The starting design is a 90-residue minibinder set against hydroxymyristoyl-ACP dehydratase from Christiangramia.

Target: MVLKNFYEVIDTKIEDDKHCTTLKVNAEHEIFNGHFPGRPVTPGVVLMQLFKDEAERISKNQLQFVRGNNIKFTAVFDPTDCNELLLESNLEEAGDFFNLKGIAKNNNGIVLKISSLYHKL

Starting design: GKLTRNAKAEWPVTEDNKKYLFMDILGFIAYVARENLGLTASEFLKRPNVKVTLDIDGKPTEVKSIKQLEELVKKAKIGDTVKLIIEIYN

The two are predicted to dock like this:
Amino acid sequence: MVLKNFYEVIDTKIEDDKHCTTLKVNAEHEIFNGHFPGRPVTPGVVLMQLFKDEAERISKNQLQFVRGNNIKFTAVFDPTDCNELLLESNLEEAGDFFNLKGIAKNNNGIVLKISSLYHKL
Amino acid sequence: GKLTRNAKAEWPVTEDNKKYLFMDILGFIAYVARENLGLTASEFLKRPNVKVTLDIDGKPTEVKSIKQLEELVKKAKIGDTVKLIIEIYN
Repeated sequence: MVLKNFYEVIDTKIEDDKHCTTLKVNAEHEIFNGHFPGRPVTPGVVLMQLFKDEAERISKNQLQFVRGNNIKFTAVFDPTDCNELLLESNLEEAGDFFNLKGIAKNNNGIVLKISSLYHKL
Repeated sequence: GKLTRNAKAEWPVTEDNKKYLFMDILGFIAYVARENLGLTASEFLKRPNVKVTLDIDGKPTEVKSIKQLEELVKKAKIGDTVKLIIEIYN
């Protein structure tokens, strides 16, 4: 999955031990040409990759997805409705692993709730 | 064998997401397959140490091919919850 030029980080801050990162998504990204004609729909795995990128940024490590226990794809994210996406993340280190709990949301509500485990590379 | 890795995801079936649902579920399987075993989704579903279960409205079915997955997902109705459970054994 190539995320080149898919988004840019507009803002990031820590509130109540959560990382709050606002992304601006490129609604004209080439990934949407075939997904889908007439309506850009962000693939669920792309949303998962955004959290992996966030975990790598926060931890300053390269990471590998190991498992996910509570991944809920609650709504379609169409960046033409609103091109900003808020990622709220809690990242906890345990030995060679990081445990992420995250919520991605926009003006219309939550689009993904995720609990995932990553291994340090 | 011993369970070494798992992944569990769910989608509510809505008017807005129904026609994208098969591709999203397949994408999730492909992601887990690549990240954990370096396999395609088709190869992953054939591995004897891999069990993939699609649960539609409380009715679980083991998925062994992409074609089977597509046929099962077409049966989901608005209001159902679709759950995917992936288990990888040692």

The binder's first strand pairs with a target strand, its N6, K8 and E10 making backbone hydrogen bonds along target G68, I71 and F73. Its first helix lays Y20 against target F36 and V41, and F28 against target M48, I71 and F73. All structures and outcomes here are computed predictions, not measurements.

## Round 1

Problem: Binder N6 bonds to the backbone of target G68, G27 grazes target V45, and Y31 rests on target V45, M48 and F65. True or false: relative to the start, N6Y/G27L/Y31N would favor binding.

Solution: True, by prediction, and this variant becomes the current lead. Y6 keeps the backbone bond and adds target R67, while L27 reaches target P43. N31 retains only target V45, and binder E35 leaves target K52, Q64 and F65 for M1. The new packing may outweigh the losses, though no single substitution can be credited.

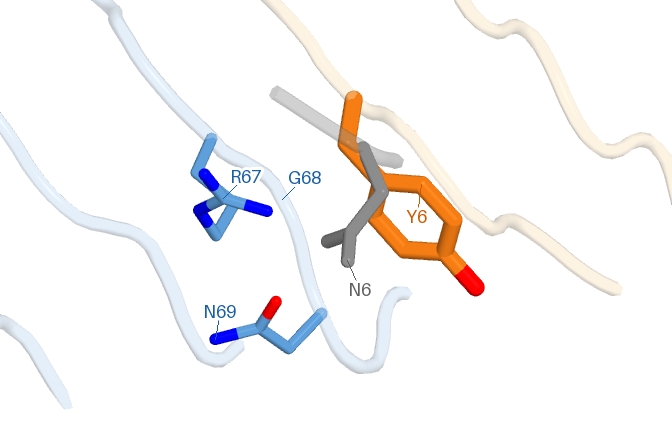
N6Y beside target R67, G68 and N69, with the old side chain gray, the new one orange and target residues blue. Here and below, any dashes link polar atoms that lie close in one sampled model; the text counts only contacts that most of the models share.

## Round 2

Problem: Binder R5 touches target V66, Y6 lies against target R67, and loop residue D16 forms a salt bridge with target R39. Is binding diminished in the R5E/Y6K/D16E variant?

Solution: Yes, predicted binding is diminished. E16 preserves the salt bridge, but E5 and K6 give up the packing on target V66 and R67, which is the likelier cost.

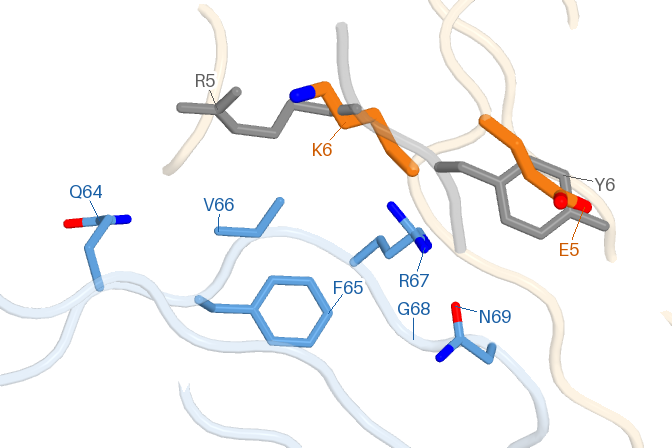
Y6K and R5E alongside target Q64 through N69.

## Round 3

Problem: Binder E10 leans on target K72, while Y20 contacts target F36, R39 and V41 and hydrogen-bonds to R39. True or false: E10W/Y20M binds less tightly than the current lead.

Solution: True; it is predicted to bind much less tightly. W10 keeps the strand contacts, whereas M20 loses target R39. Methionine lacks tyrosine's ring and hydroxyl, which may explain part of the drop.

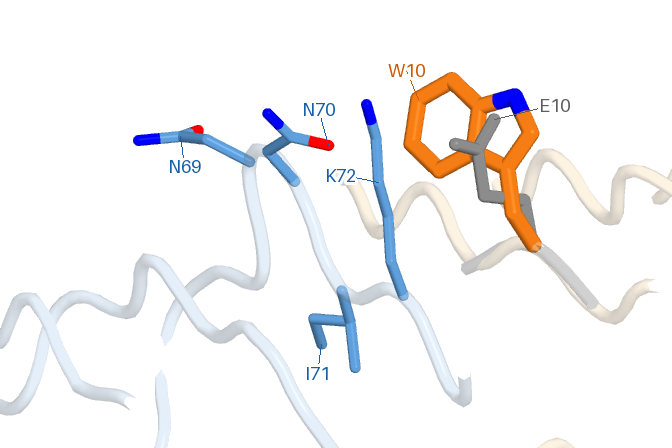
E10W near target I71 and K72.

## Round 4

Problem: Binder L3 brushes target R67, E10 touches target K72, and D16 meets target R39 and V76. How does L3A/E10T/D16I alter recognition of the target?

Solution: Modelled recognition worsens sharply. A3 makes no lasting contact, T10 keeps its backbone bonds but loses target K72, and I16 holds only target V76. Removing two acids near basic target residues may hurt, but their individual shares are unknown.

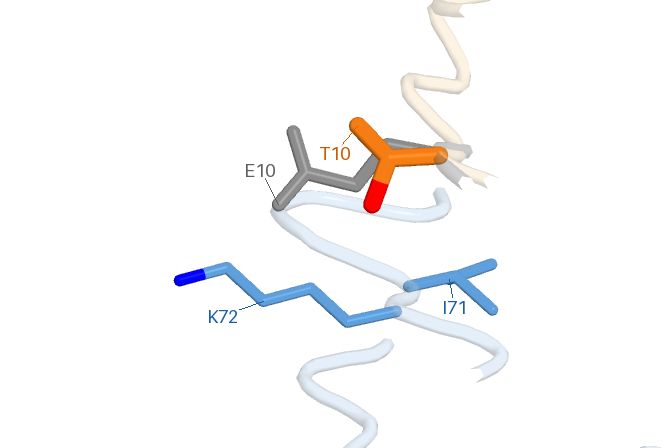
E10T beside target I71 and K72.

## Round 5

Problem: Binder K8 and E10 pair with the target backbone, and A9 sits between them against target I71 and F73. How does K8P/A9E/E10M compare with the current lead?

Solution: It probably underperforms by a wide margin, and no reliable bound arrangement emerges. Proline lacks the amide hydrogen used in strand pairing, and E9 would bring charge to a hydrophobic patch; either could disrupt the interface.

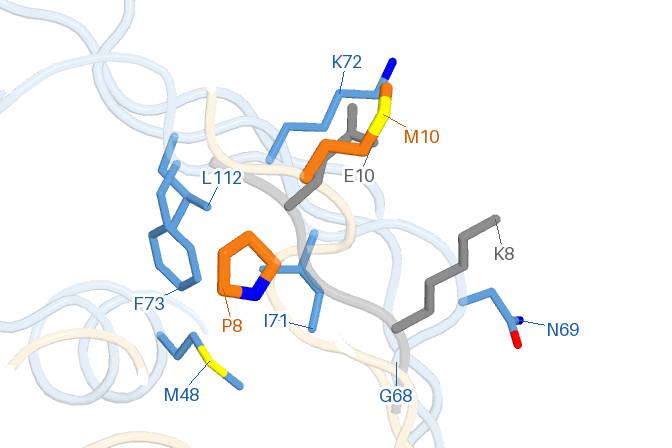
K8P and E10M laid onto the earlier design's pose, near target G68, I71, K72 and F73.

## Round 6

Problem: Binder D24 bonds to the backbone of target G44, and F28 nestles against target V45, M48, I71 and F73. Is D24M/F28L expected to increase affinity?

Solution: No; little change is expected, and the current lead stays. M24 trades the hydrogen bond for glancing contacts, while L28 keeps all the packing except target I71. Leucine seems an adequate hydrophobic replacement here.

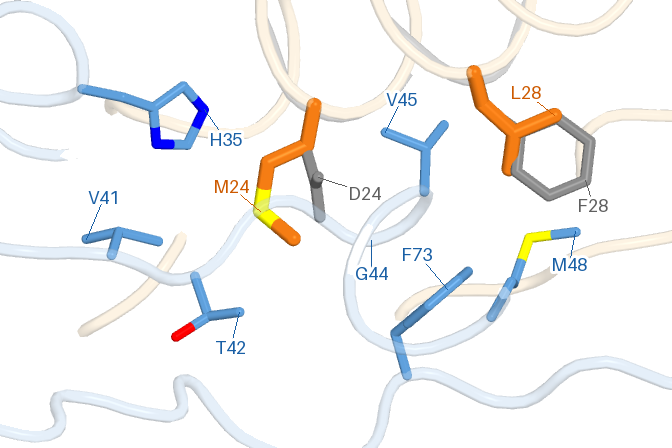
F28L and D24M among target G44, V45, M48 and F73.

## Round 7

Problem: Binder K8 pairs with target G68 and I71, and E10 pairs with target I71 and F73 while touching K72. True or false: relative to the current lead, K8R/E10D would favor binding.

Solution: False; it is predicted to disfavor binding. The backbone bonds persist, and D10 even gains a salt bridge to target K72, so the contacts do not explain the decline.

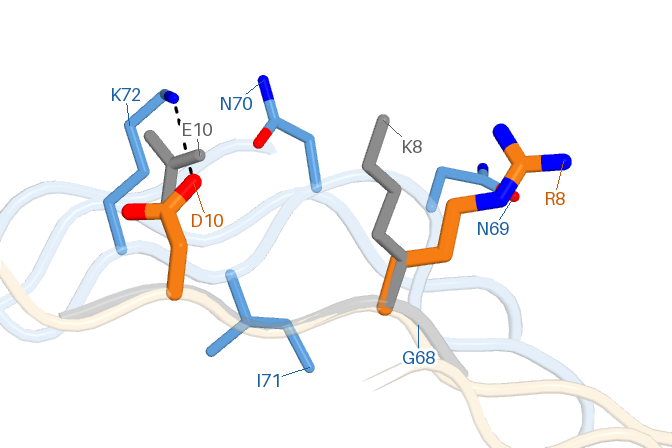
E10D and K8R along target G68 through K72.

## Round 8

Problem: Binder R5 touches target V66, Y20 engages target F36, R39 and V41, and E35 bonds to the backbone of target M1. Is binding diminished in R5Q/Y20R/E35D?

Solution: Yes, greatly, according to the prediction. Q5 still touches target V66, but R20 loses target R39 and D35 loses target M1. Replacing an aromatic ring with a positive charge beside a target arginine plausibly contributes.

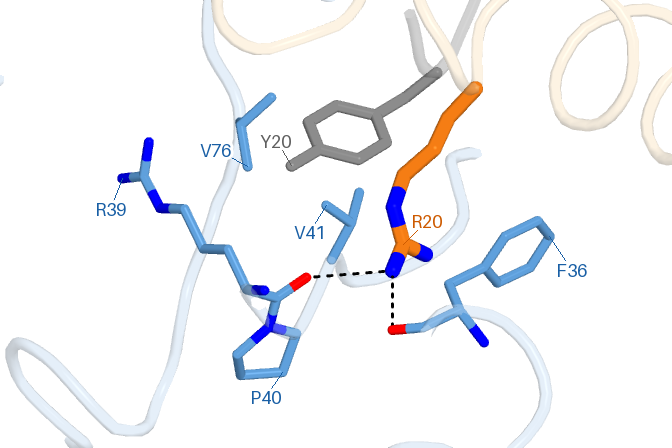
Y20R near target F36, R39 and V41.

## Round 9

Problem: Along the binder strand, R5 rests on target V66 and P12 on target T74. True or false: R5K/P12R binds less tightly than the current lead.

Solution: True; predicted binding is far weaker. K5 keeps its contact, but R12 leaves target T74 and binder A9 slips off target F73. The compact, rigid proline may help seat this end of the strand.

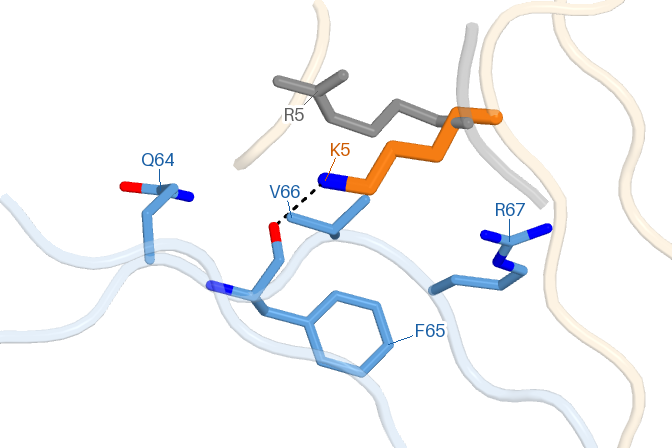
R5K beside target Q64 through R67.

## Round 10

Problem: Binder R5 contacts target V66, and M23, on the helix, contacts target F36. How does R5F/M23R alter recognition of the target?

Solution: Predicted recognition improves, and both substitutions join the current lead. F5 covers target F65 as well as V66, R23 reaches target H35 as well as F36, and binder Y6 adds target N69. A nonpolar residue at position 5 plausibly suits its two hydrophobic partners, though neither substitution is tested alone.

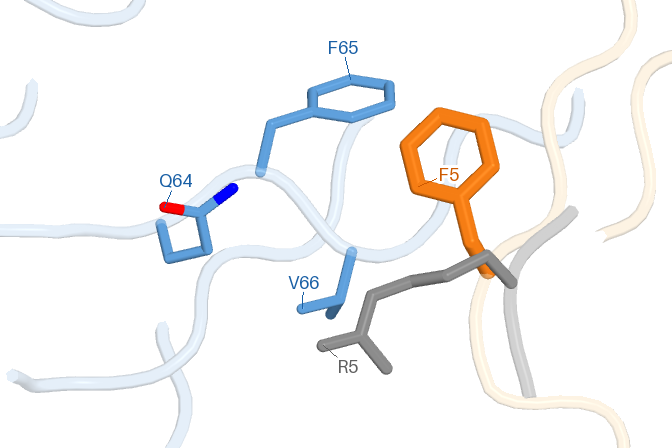
R5F next to target Q64, F65 and V66.

## Round 11

Problem: Binder E10 touches target K72, D16 forms a salt bridge with target R39, and F28 lies on target V45, M48 and F73. How does E10I/D16Q/F28Q compare with the current lead?

Solution: It probably matches the current lead and is not carried forward. I10 keeps the strand contacts, Q16 loses the salt bridge, Q28 retains only target V45, and binder A9 loses its packing. New contacts from binder A7, K8 and L27 may compensate.

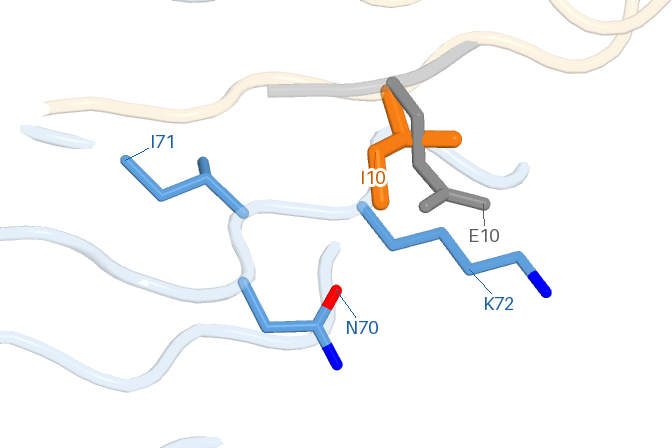
E10I near target N70, I71 and K72.

## Round 12

Problem: Binder P12 meets target T74, Y20 sits against target F36, R39 and V41, and D24 bonds to target G44. Is P12H/Y20K/D24N expected to increase affinity?

Solution: No; a large decrease is expected. H12 loses target T74, K20 bonds to the backbone of target R39 but loses F36, and N24 exchanges its hydrogen bond for contact with target P43. Since round 6 tolerates losing that bond, positions 12 and 20 are the likelier causes.

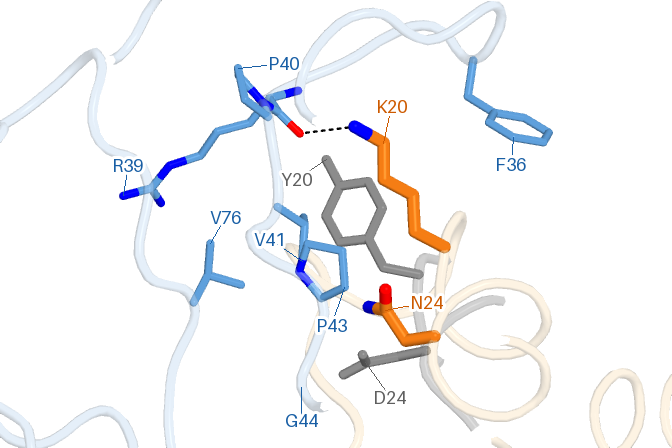
Y20K and D24N among target F36, R39, V41, P43 and G44.

## Round 13

Problem: Binder Y6 lies against target R67 and N69, A9 against target I71 and F73, and E10 against target K72. True or false: relative to the current lead, Y6F/A9R/E10W would favor binding.

Solution: False; it is predicted to disfavor binding strongly, and the binder cannot be placed with confidence. As in round 5, a larger, charged residue replaces A9, suggesting that this hydrophobic site resists bulk or charge.

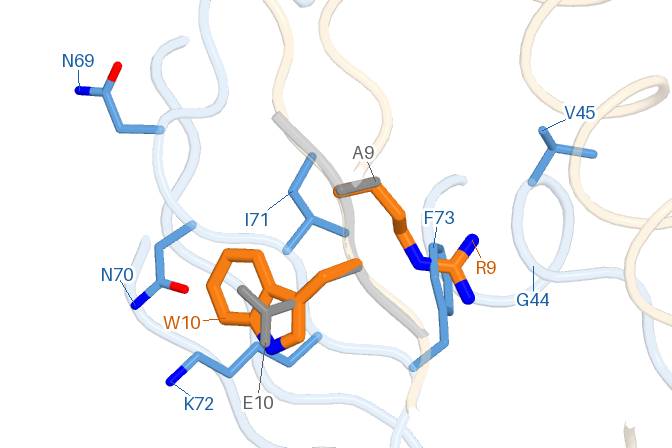
A9R and E10W laid onto the earlier design's pose, near target V45, I71, K72 and F73.

## Round 14

Problem: Binder F5 covers target F65 and V66, and R23 touches target H35 and F36. Is binding diminished in F5L/R23M?

Solution: No, predicted binding is essentially undiminished, and the current lead stays. L5 keeps target F65, which binder A7 now touches too, and M23 keeps target F36. With methionine restored at little apparent cost, the gain in round 10 more likely reflects a hydrophobic position 5.

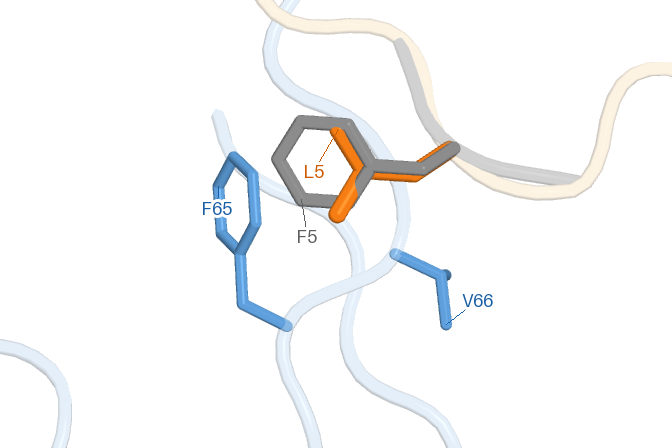
F5L beside target F65 and V66.

## Round 15

Problem: Binder Y6 pairs with target V66 and G68 and leans on R67 and N69, while binder E35 bonds to target M1. True or false: Y6W/E35H binds less tightly than the current lead.

Solution: True, computed binding is weaker. W6 keeps target R67 and G68 but loses V66 and N69, and H35 only grazes target M1. The larger ring may fit the strand less well, although the lost bond at position 35 could also matter.

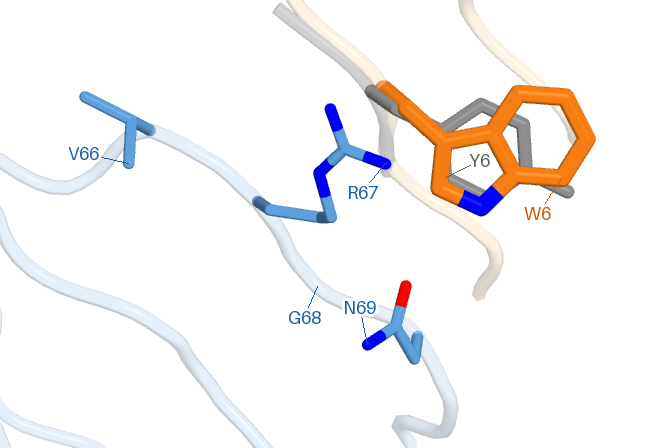
Y6W along target V66 through N69.

## Round 16

Problem: Binder D16 pairs its charge with target R39, and F28 rests on target V45, M48 and F73. How does D16E/F28D alter recognition of the target?

Solution: Modelled recognition worsens greatly, leaving no dependable placement. E16 keeps the salt bridge in round 2, so suspicion falls on D28. Variants with leucine or neutral glutamine there hold up, but burying a carboxylate in this nonpolar patch is probably costly.

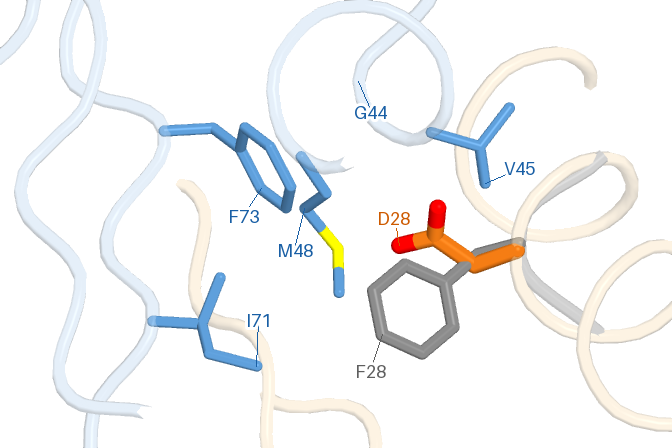
F28D laid onto the earlier design's pose, facing target V45, M48, I71 and F73.

## Round 17

Problem: Binder Y6 engages target V66 through N69, A7 brushes target F65 and G68, and K8 pairs with target G68 and I71. How does Y6T/A7S/K8L compare with the current lead?

Solution: It probably falls far short. L8 keeps its backbone bonds, but T6 loses its own and merely rests on target R67, while binder A9 leaves target I71 and F73. Together the substitutions appear to loosen the strand pairing.

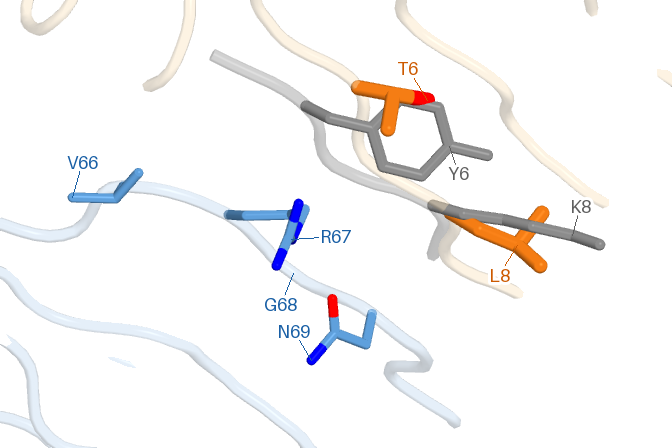
Y6T and K8L beside target V66 through N69.

## Round 18

Problem: Binder L3 skims target R67, and Y20 contacts target F36, R39 and V41. Is L3G/Y20R expected to increase affinity?

Solution: No; a decrease is expected. G3 has no stable contact, and R20 keeps target F36 and V41 but swaps packing on R39 for a bond to its backbone. Binder R23 also loses target F36. Tyrosine again seems better suited, though glycine may also make the strand more flexible.

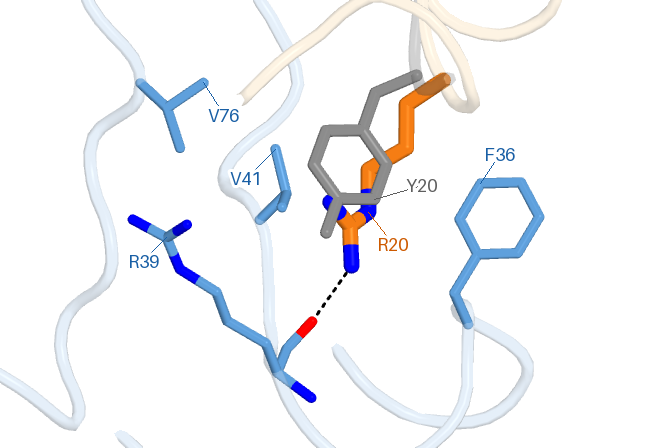
Y20R among target F36, R39, V41 and V76.

## Round 19

Problem: Binder F5 covers target F65 and V66, and loop residue N17 only just reaches target V76. True or false: relative to the current lead, F5G/N17R would favor binding.

Solution: False; it is predicted to disfavor binding. R17 gains packing on target F73 and V76 and a bond to the F73 backbone. However, G5 only grazes target V66, and binder Y6 loses its backbone bond there. Losing the hydrophobic side chain probably outweighs the loop's gains.

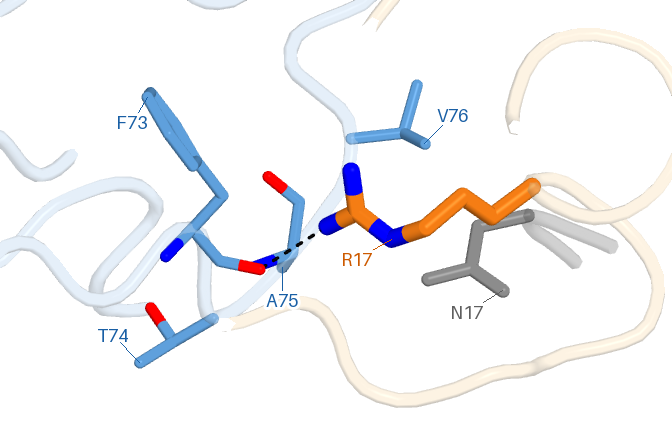
N17R near target F73 through V76.

## The final design

The best design is the lead from round 10, carrying R5F/N6Y/M23R/G27L/Y31N. It is predicted to bind far better than the start, and its interface is modelled with confidence.

Final design: GKLTFYAKAEWPVTEDNKKYLFRDILLFIANVARENLGLTASEFLKRPNVKVTLDIDGKPTEVKSIKQLEELVKKAKIGDTVKLIIEIYN

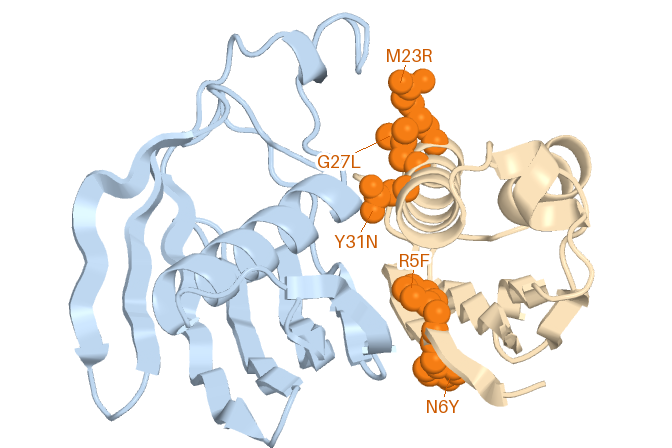
The whole final complex, with the target pale blue, the binder pale orange and side chains that differ from the start as orange spheres.

The predictions favor a binder strand whose positions 6, 8 and 10 pair with the target backbone from V66 to F73. Along it they favor phenylalanine or leucine at 5 against target F65, tyrosine at 6 over target R67 and N69, a small alanine at 9 facing target I71 and F73, and proline at 12 on target T74. On the helix they favor tyrosine at 20 against target F36, R39 and V41, and an uncharged residue at 28 near target V45. Binder L27 and N31 belong to a favorable combination, while positions 23 and 24 appear more forgiving, and 10 and 16 give mixed results.

Because substitutions always come in groups, each preference is an inference. On that footing, the predictions favor avoiding proline at binder position 8, large charged residues at 9, aspartate at 28, glycine at 5, and replacement of Y6, P12 or Y20.